# Mutating an antibody Fv against a bacterial serine/threonine kinase

The target was a serine/threonine protein kinase from Pseudomonadota, or possibly one domain of it. The antibody Fv was modelled against a site made up of a helix, the loop following it and a nearby strand.

Target sequence: MSDSPIYIVDLDVTLEDAPAFANSGMRWMEAMCIAIPSPGAEVAFSPVSHAPGPGIARWAKWVTEQSSNGIGAIVGRRVYNAGPQTVEVLGCPCCSAEHDADSLPWQEMISAWYSGEPGALECPSCRQWEGINQWRFLPLAWGLGNLAFGFDGLGIDDALAVALGKVLGHRMVVVFDKF

Starting Fv: VH: QVQLVQSGAEVKKPGSSVKVSCKASGYTFTFHLIHWVRQAPGQGLEWIGYIYPGSGRTEYNQKFKDKATITADESTNTAYMELSSLRSEDTAVYYCARLDLFGSYWGQGTLVTVSS VL: DIQMTQSPSTLSASVGDRVTITCSASSSVEYLHWYQQKPGKAPKLLIYTASNLQSGVPARFSGSGSGTEFTLTISSLQPDDFATYYCHQDDGGRQTFGQGTKVEVK

The two are predicted to dock like this:
Amino acid sequence: MSDSPIYIVDLDVTLEDAPAFANSGMRWMEAMCIAIPSPGAEVAFSPVSHAPGPGIARWAKWVTEQSSNGIGAIVGRRVYNAGPQTVEVLGCPCCSAEHDADSLPWQEMISAWYSGEPGALECPSCRQWEGINQWRFLPLAWGLGNLAFGFDGLGIDDALAVALGKVLGHRMVVVFDKF
Amino acid sequence: QVQLVQSGAEVKKPGSSVKVSCKASGYTFTFHLIHWVRQAPGQGLEWIGYIYPGSGRTEYNQKFKDKATITADESTNTAYMELSSLRSEDTAVYYCARLDLFGSYWGQGTLVTVSS
Amino acid sequence: DIQMTQSPSTLSASVGDRVTITCSASSSVEYLHWYQQKPGKAPKLLIYTASNLQSGVPARFSGSGSGTEFTLTISSLQPDDFATYYCHQDDGGRQTFGQGTKVEVK
């Protein structure tokens, strides 16, 4: 069993609005019986603030021993990734063209993004400028966001990210943590 | 190849000001933060602040907010740090640097000596 | 702002020794880095994001830790390694350095 957390990263929320949307996402998961407040739940915005509820069965491919599992929201500007050496290709969010990552200054744009800038990167094919957090990272997804929902010990289905995205009105990406 | 080249050493009297320059080359100047870091003789590294030349946005360590002013000139790819109301405790080597999440690049340092 | 405390402040060691330096943060840190500095020179990045070895840095250097506790290890000290070492964190562009650890010849 892998115990690496899976993150659903909100690509659209601002840092200022992130606590409110964190609350909305967690309340929705409670209403769907996906997440249950655990003892010590007063530690908000933690990957262990909740335990999986009975509704998790519809949204997870596998679940480890319940005492080791956790669900929570993480508020704060953060780069979710499997390590920079795993990025081979960048996909433009506008035209879907794929580019060799070594041909673009993507690491520099992530650093600018982390400091509060858009980290805009120009697509060589369509010439549009888009913030680095909007680009697709291949073969393993990265997420750059101010809010994520963490799932420890739970093999969540992509459908959960789609559902949370609809609830919050935001684009979501599923990211596996570093191994 | 990324380079940050700083202006030369300065000797200043208390109460005066100094402006240190940092000329960047080898990358797109407006895409990266430039940080300023000081190191007093025999002491550790202290972060002063940064500028993002693409927008002009700055952030400062609270300790230096009334001491340092960081600016940038896109036309010359040069960042500046001005220190005002100099005192003897401002004697230090001042570095400009790119402090990216996955790498760093440092200027050679500028010694500012404040003595009467 | 996040406070960074290194231990020890000074360390005497001989060539071949295993050297361990620790860094404690006042709150959780995601982007912790280790630097080496020799007298009269700018700092040199060794380790980024806790455990990733920078290109060109010898394999005897390693980093570990997460959250608030981090460690730099030199597995077998070499003559070139007598220097001062700093931990450093980046919090949304705001930087904090530890006070430094001087590794000097015994």

All binding outcomes and structures described here were computed, and none was measured. Numbering is sequential along each chain and follows no antibody scheme. Binder residues are marked VH or VL, and numbered residues without that mark belong to the target. Each candidate was made from the incumbent, the best design so far, and compared with it.

## 1. VH D100R

VH Asp100, in CDR-H3, rested against Ser111 on the target helix. Predicted binding after D100R deteriorated sharply. The Fv could no longer be placed reliably, perhaps because a long, positive side chain did not fit so close to the helix. The starting design remained the incumbent.

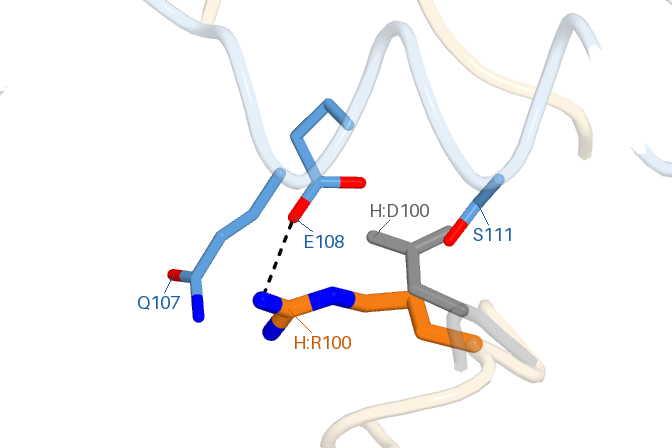
VH D100R near Gln107, Glu108 and Ser111, with the old side chain in gray, the new one in orange and target residues in blue. These views use one predicted model apiece and draw its polar contacts as dashes; the text follows the consensus of the predictions, so the two can differ.

## 2. VH R98K

VH Arg98, at the base of CDR-H3, only grazed Glu108. Following R98K, the modelled complex was less stable, and the mutation was dropped. Lysine kept both the charge and the marginal contact, so the contacts did not explain the loss. Arginine's longer reach or richer hydrogen bonding may have mattered.

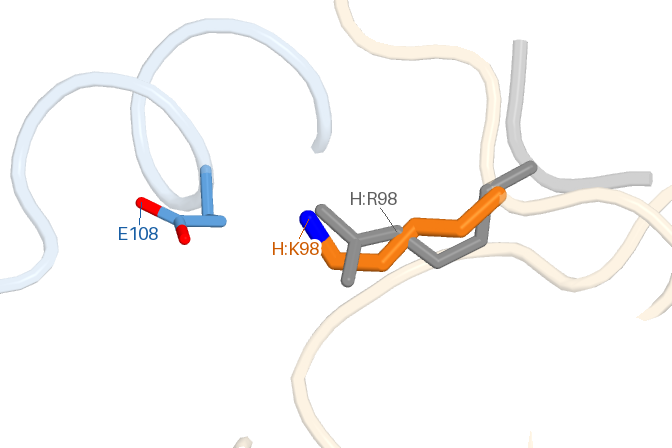
VH R98K beside target Glu108.

## 3. VH Y50F

VH Tyr50, in CDR-H2, made glancing contact with Ser115. For the Y50F variant, binding was predicted to improve. Phenylalanine touched Ser115 just as lightly, but VH Arg57 gained a contact with Gly116. Removing the hydroxyl may have let CDR-H2 settle closer to the target loop. This candidate became the incumbent.

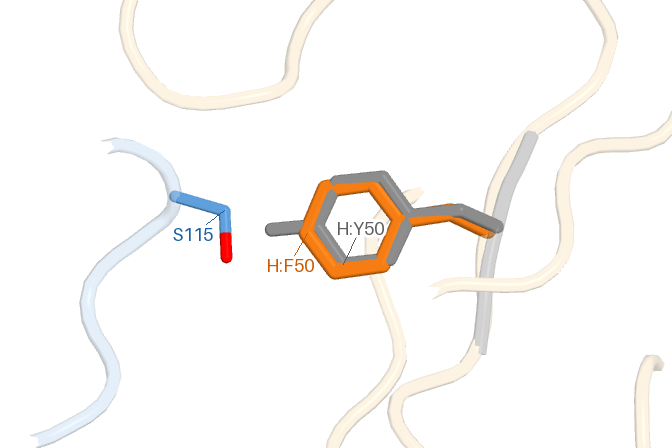
VH Y50F beside target Ser115.

## 4. VH F102Y

VH Phe102, in CDR-H3, nestled among Pro84, Gln107, Ile110 and Trp142. Computed binding after F102Y deteriorated. Tyrosine lost those contacts and merely brushed Val79, while VH Leu101 lost its backbone hydrogen bond to Ser111. This largely nonpolar patch probably could not accommodate the hydroxyl, displacing the ring and its neighbour. Phenylalanine was retained.

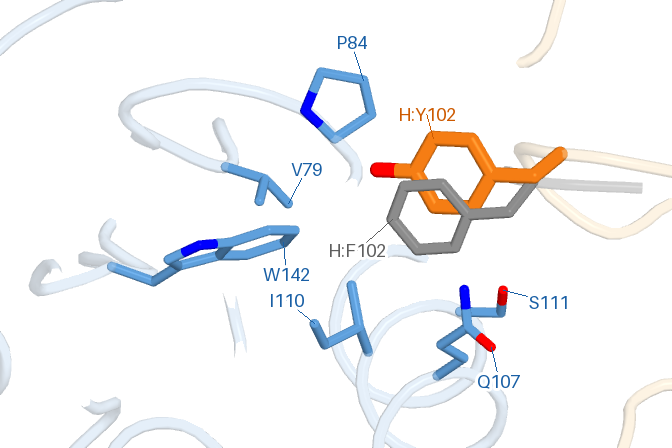
VH F102Y with target Val79, Pro84, Gln107, Ile110, Ser111 and Trp142.

## 5. VH F50Y, VH L101R and VL Y31F

VH Phe50, here returned to tyrosine, lightly touched Ser115. VH Leu101 lay against Ser111 and Tyr114, its backbone hydrogen-bonded to Ser111. VL Tyr31, in CDR-L1, contacted Tyr114 and hydrogen-bonded to the Val79 backbone.

Following these mutations, the complex was predicted to be far less stable, and the incumbent stood. No dependable binding arrangement emerged. Losing the hydroxyl that bonded to Val79, or crowding Tyr114 with arginine, could have contributed, but the effects were not separable.

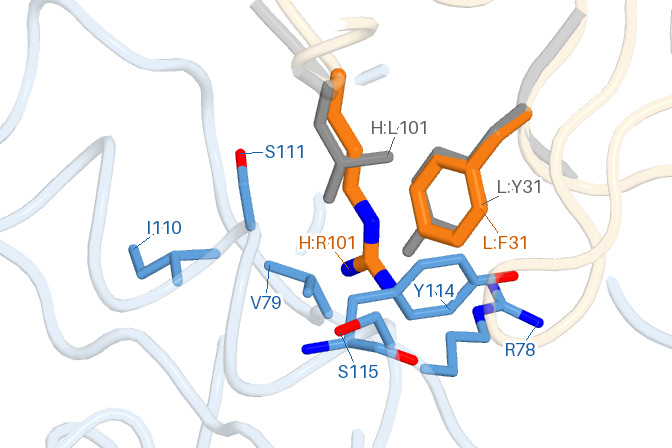
VH L101R and VL Y31F overlaid on the earlier pose, near target Val79, Ser111 and Tyr114.

## 6. VH S55L and VL G93L

VH Ser55, in CDR-H2, hydrogen-bonded to Glu117, while VL Gly93, in CDR-L3, skimmed Tyr114 and Ser115. For this double variant, binding was expected to deteriorate severely, and neither mutation was kept. The Fv's position became uncertain. Leucine could not replace serine's side-chain hydrogen bond, and replacing glycine may have strained CDR-L3.

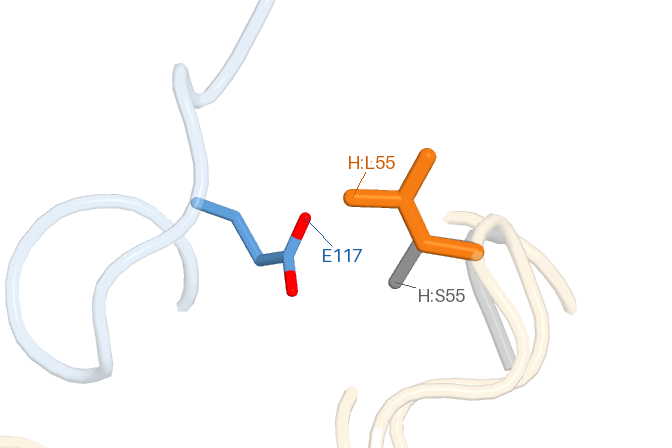
VH S55L overlaid on the earlier pose, beside target Glu117.

## 7. VL G93L

VL Gly93, at the fringe of Tyr114 and Ser115, was now mutated alone. Modelled binding after G93L deteriorated, so glycine stayed. Leucine kept only a faint contact with Ser115, and VH Phe31 lost its packing against Pro105, suggesting a shift in how the Fv sat. The loss was smaller than in candidate 6, implying that VH S55L had added damage there.

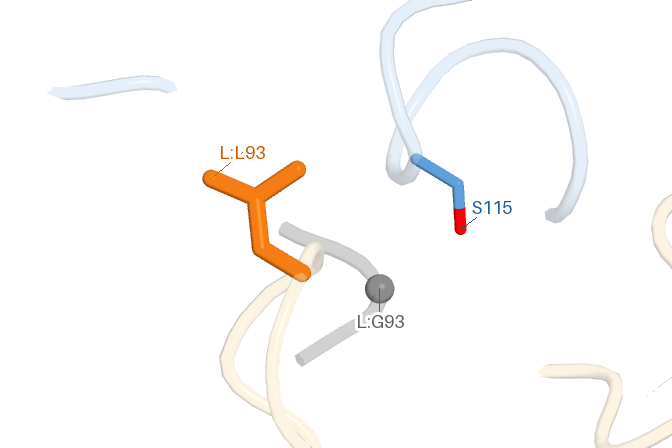
VL G93L beside target Ser115.

## 8. VH F31H, VH Y52N and VH F102H

VH Phe31, in CDR-H1, covered Pro105 and Met109. VH Tyr52, in CDR-H2, lay against Ala112 and Glu117, and VH Phe102 occupied the patch around Ile110 and Trp142.

Following these mutations, the computed complex was much less stable, and the candidate was discarded. It had no well-defined pose. Smaller, more polar residues probably sacrificed packing across the VH loops, though no single mutation could be blamed.

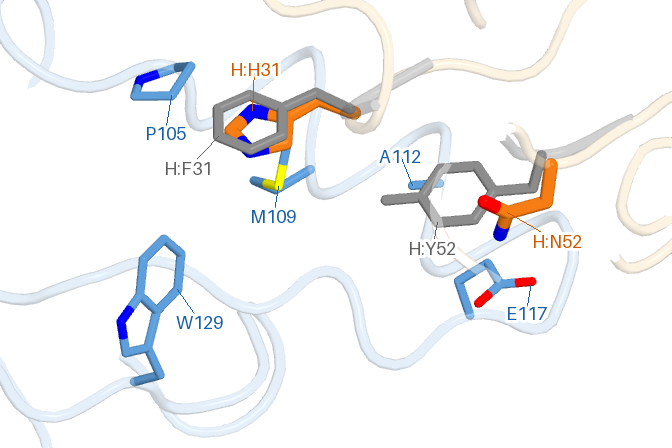
VH F31H and VH Y52N overlaid on the earlier pose, with target Pro105, Met109, Ala112, Glu117 and Trp129.

## 9. VH S55A, VL Y31F and VL D90E

VH Ser55 hydrogen-bonded to Glu117, and VL Tyr31 to the Val79 backbone. VL Asp90, in CDR-L3, leaned on Tyr114 and bonded to it through its own backbone.

For this variant, predicted binding deteriorated greatly, leaving the incumbent in place. No trustworthy contacts could be assigned. The deleted hydroxyls were plausible causes, as was the longer acid beside Tyr114. VL Y31F had also appeared in candidate 5, but neither candidate isolated it.

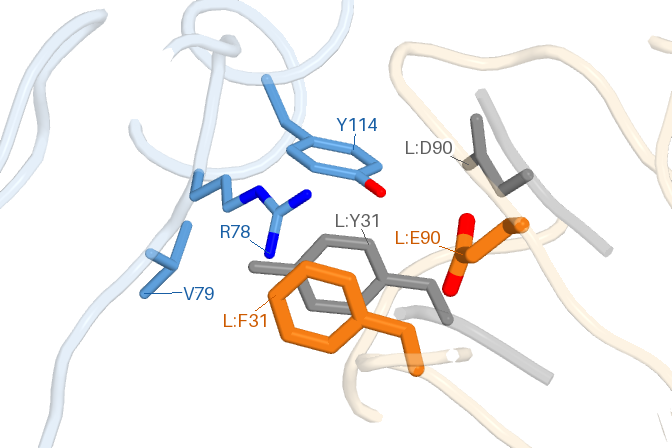
VL Y31F and VL D90E with target Arg78, Val79 and Tyr114.

## 10. VH H32N and VH L101K

VH His32, in CDR-H1, sat against Glu108. VH Leu101 contacted Ser111 and Tyr114, with its backbone bonded to the serine. Predicted binding after H32N and L101K improved, and both joined VH Y50F in the incumbent.

The new residues made the same contacts as the old, leaving the gain unexplained and its source unclear. Lysine's methylene chain probably stood in for leucine against Tyr114. Its acceptance also suggested that positive charge at VH position 101 was not enough to explain candidate 5.

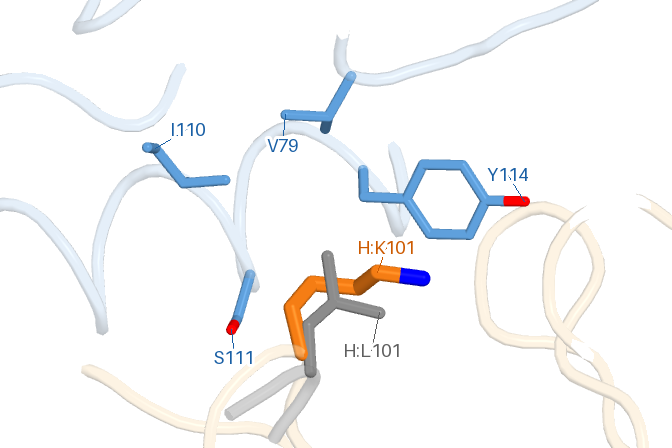
VH L101K with target Val79, Ile110, Ser111 and Tyr114.

## 11. VL E30D

VL Glu30, in CDR-L1, lay alongside Arg78 and formed a salt bridge with it. Following E30D, the modelled complex was about equally stable. The shorter aspartate lost the bridge and scarcely reached Arg78, so this ion pair probably contributed little. With nothing gained, the incumbent kept glutamate.

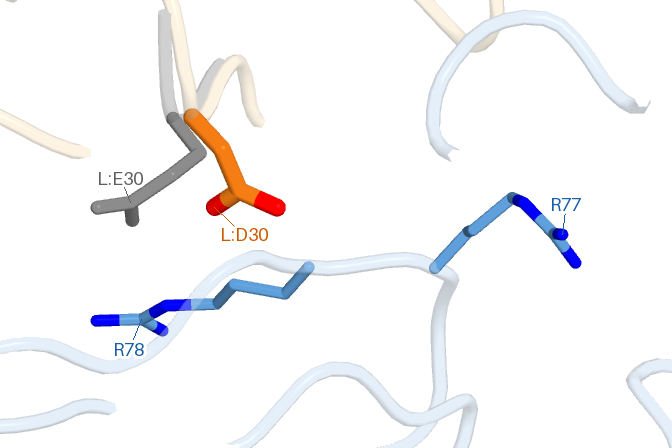
VL E30D near target Arg77 and Arg78.

## 12. VL Y31L

VL Tyr31 spanned strand and helix, hydrogen-bonding to the Val79 backbone while resting on Tyr114. For the Y31L variant, binding was predicted to deteriorate drastically, and tyrosine was retained. This mutation alone left the Fv without a reliable placement. Leucine lacks both the ring and the hydroxyl, so either could have mattered, although the earlier candidates containing VL Y31F were consistent with a role for the hydroxyl.

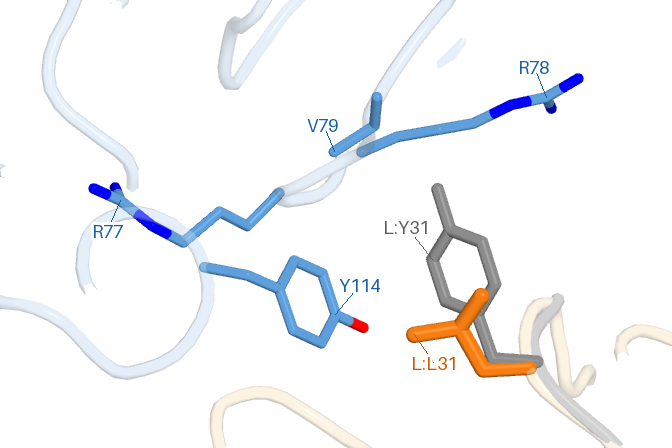
VL Y31L overlaid on the earlier pose, with target Arg77, Arg78, Val79 and Tyr114.

## 13. VH F31N, VH D100R and VL E30N

In the incumbent, VH Phe31 covered Pro105, Glu108 and Met109, VH Asp100 just reached Ser111, and VL Glu30 paired with Arg78. Computed binding after these mutations deteriorated steeply, and none was carried forward. The binding geometry was unresolved. VH D100R had done similar harm alone and may have been sufficient here, so little could be inferred about the other two.

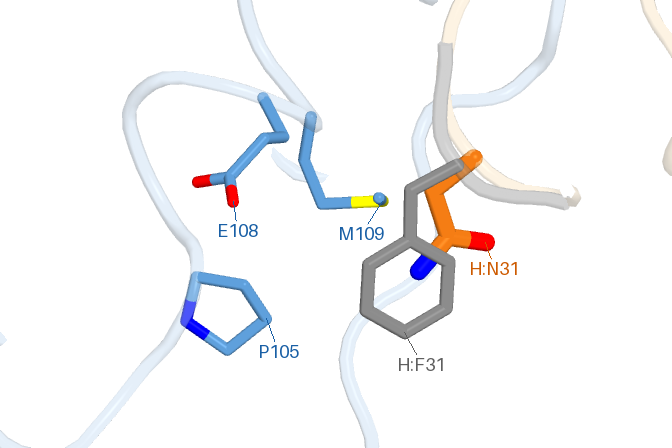
VH F31N overlaid on the earlier pose, with target Pro105, Glu108 and Met109.

## 14. VH D100T, VH K101L and VL G92I

VH Asp100 grazed Ser111. VH Lys101, here returned to leucine, contacted Ser111 and Tyr114. VL Gly92, in CDR-L3, offered only a backbone hydrogen bond to Tyr114. Following these mutations, the predicted complex was more stable, and this candidate became the incumbent.

VL Ile92 kept the backbone bond and added packing against Arg77, Tyr114 and Ser115. VH Thr100 still hardly touched Ser111, while VH Leu101 preserved the backbone bond to Ser111 and the contact with Tyr114. Elsewhere, Glu108 gained a hydrogen bond from VH Asn32 and a salt bridge from VH Arg98.

Isoleucine plausibly filled empty space, and removing an acid near Glu108 may have freed VH Arg98 to engage it. Because the mutations came together, none could be credited individually.

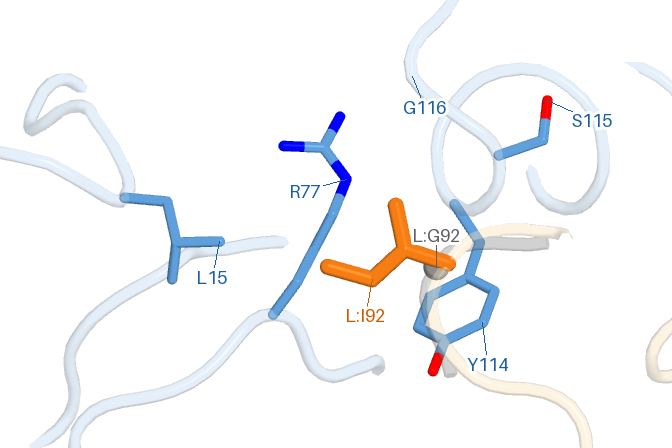
VL G92I with target Leu15, Arg77, Tyr114, Ser115 and Gly116.

## 15. VH L101V and VH F102H

VH Leu101 held Ser111 through its backbone and rested on Tyr114, while VH Phe102 contacted Gln107, Ile110 and Trp142. For this variant, binding was expected to deteriorate heavily, and the incumbent stood. Neither new residue kept a consistent contact with the target. Valine may have been too short or too branched near the backbone, and histidine too polar for the patch, but their shares were unknown.

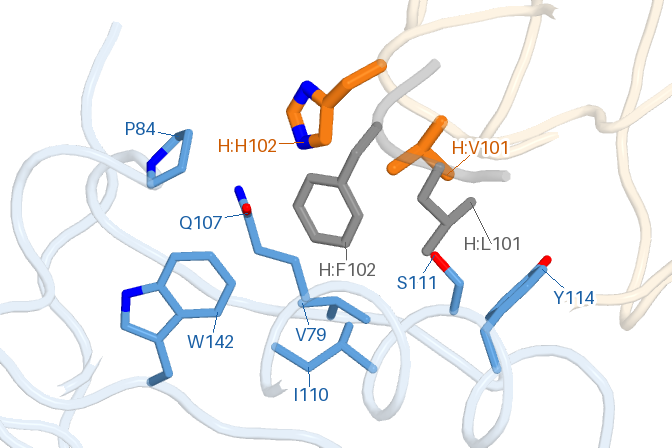
VH L101V and VH F102H with target Gln107, Ile110, Ser111, Tyr114 and Trp142.

## The resulting design and what the predictions favored

Candidate 14 was the best overall, with far better predicted binding than the starting Fv and a confidently modelled interface. It carried VH H32N, VH Y50F, VH D100T and VL G92I.

Final Fv: VH: QVQLVQSGAEVKKPGSSVKVSCKASGYTFTFNLIHWVRQAPGQGLEWIGFIYPGSGRTEYNQKFKDKATITADESTNTAYMELSSLRSEDTAVYYCARLTLFGSYWGQGTLVTVSS VL: DIQMTQSPSTLSASVGDRVTITCSASSSVEYLHWYQQKPGKAPKLLIYTASNLQSGVPARFSGSGSGTEFTLTISSLQPDDFATYYCHQDDIGRQTFGQGTKVEVK

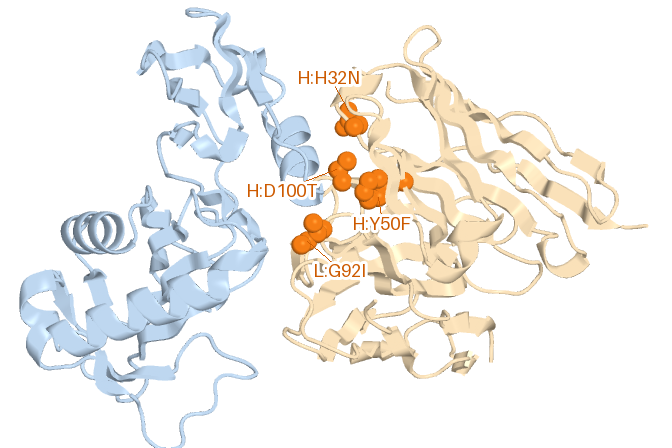
The whole final complex, with the target in pale blue, the binder in pale orange and side chains that differ from the start as orange spheres.

The predictions favored two aromatic anchors, each supported by a single mutation: VH Phe102 against Ile110 and Trp142, and VL Tyr31 between Tyr114 and the Val79 backbone. Around Tyr114, the better designs had leucine or lysine at VH position 101, with its backbone bonded to Ser111, and the best added a nonpolar VL Ile92. Phenylalanine was preferred to tyrosine at VH position 50.

The target's acids were met by polar partners: VH Asn32 and VH Arg98 for Glu108, and VH Ser55 and VH Arg57 for Glu117. VH Phe31 and VH Tyr52 supplied aromatic packing along the helix, though they were only mutated in combinations, and VH Arg57 was never varied. The salt bridge from VL Glu30 appeared dispensable.

The predictions argued against arginine in place of a small residue at VH position 100, lysine at VH position 98, more polar rings at VH position 102, and leucine in place of VL Tyr31 or VL Gly93.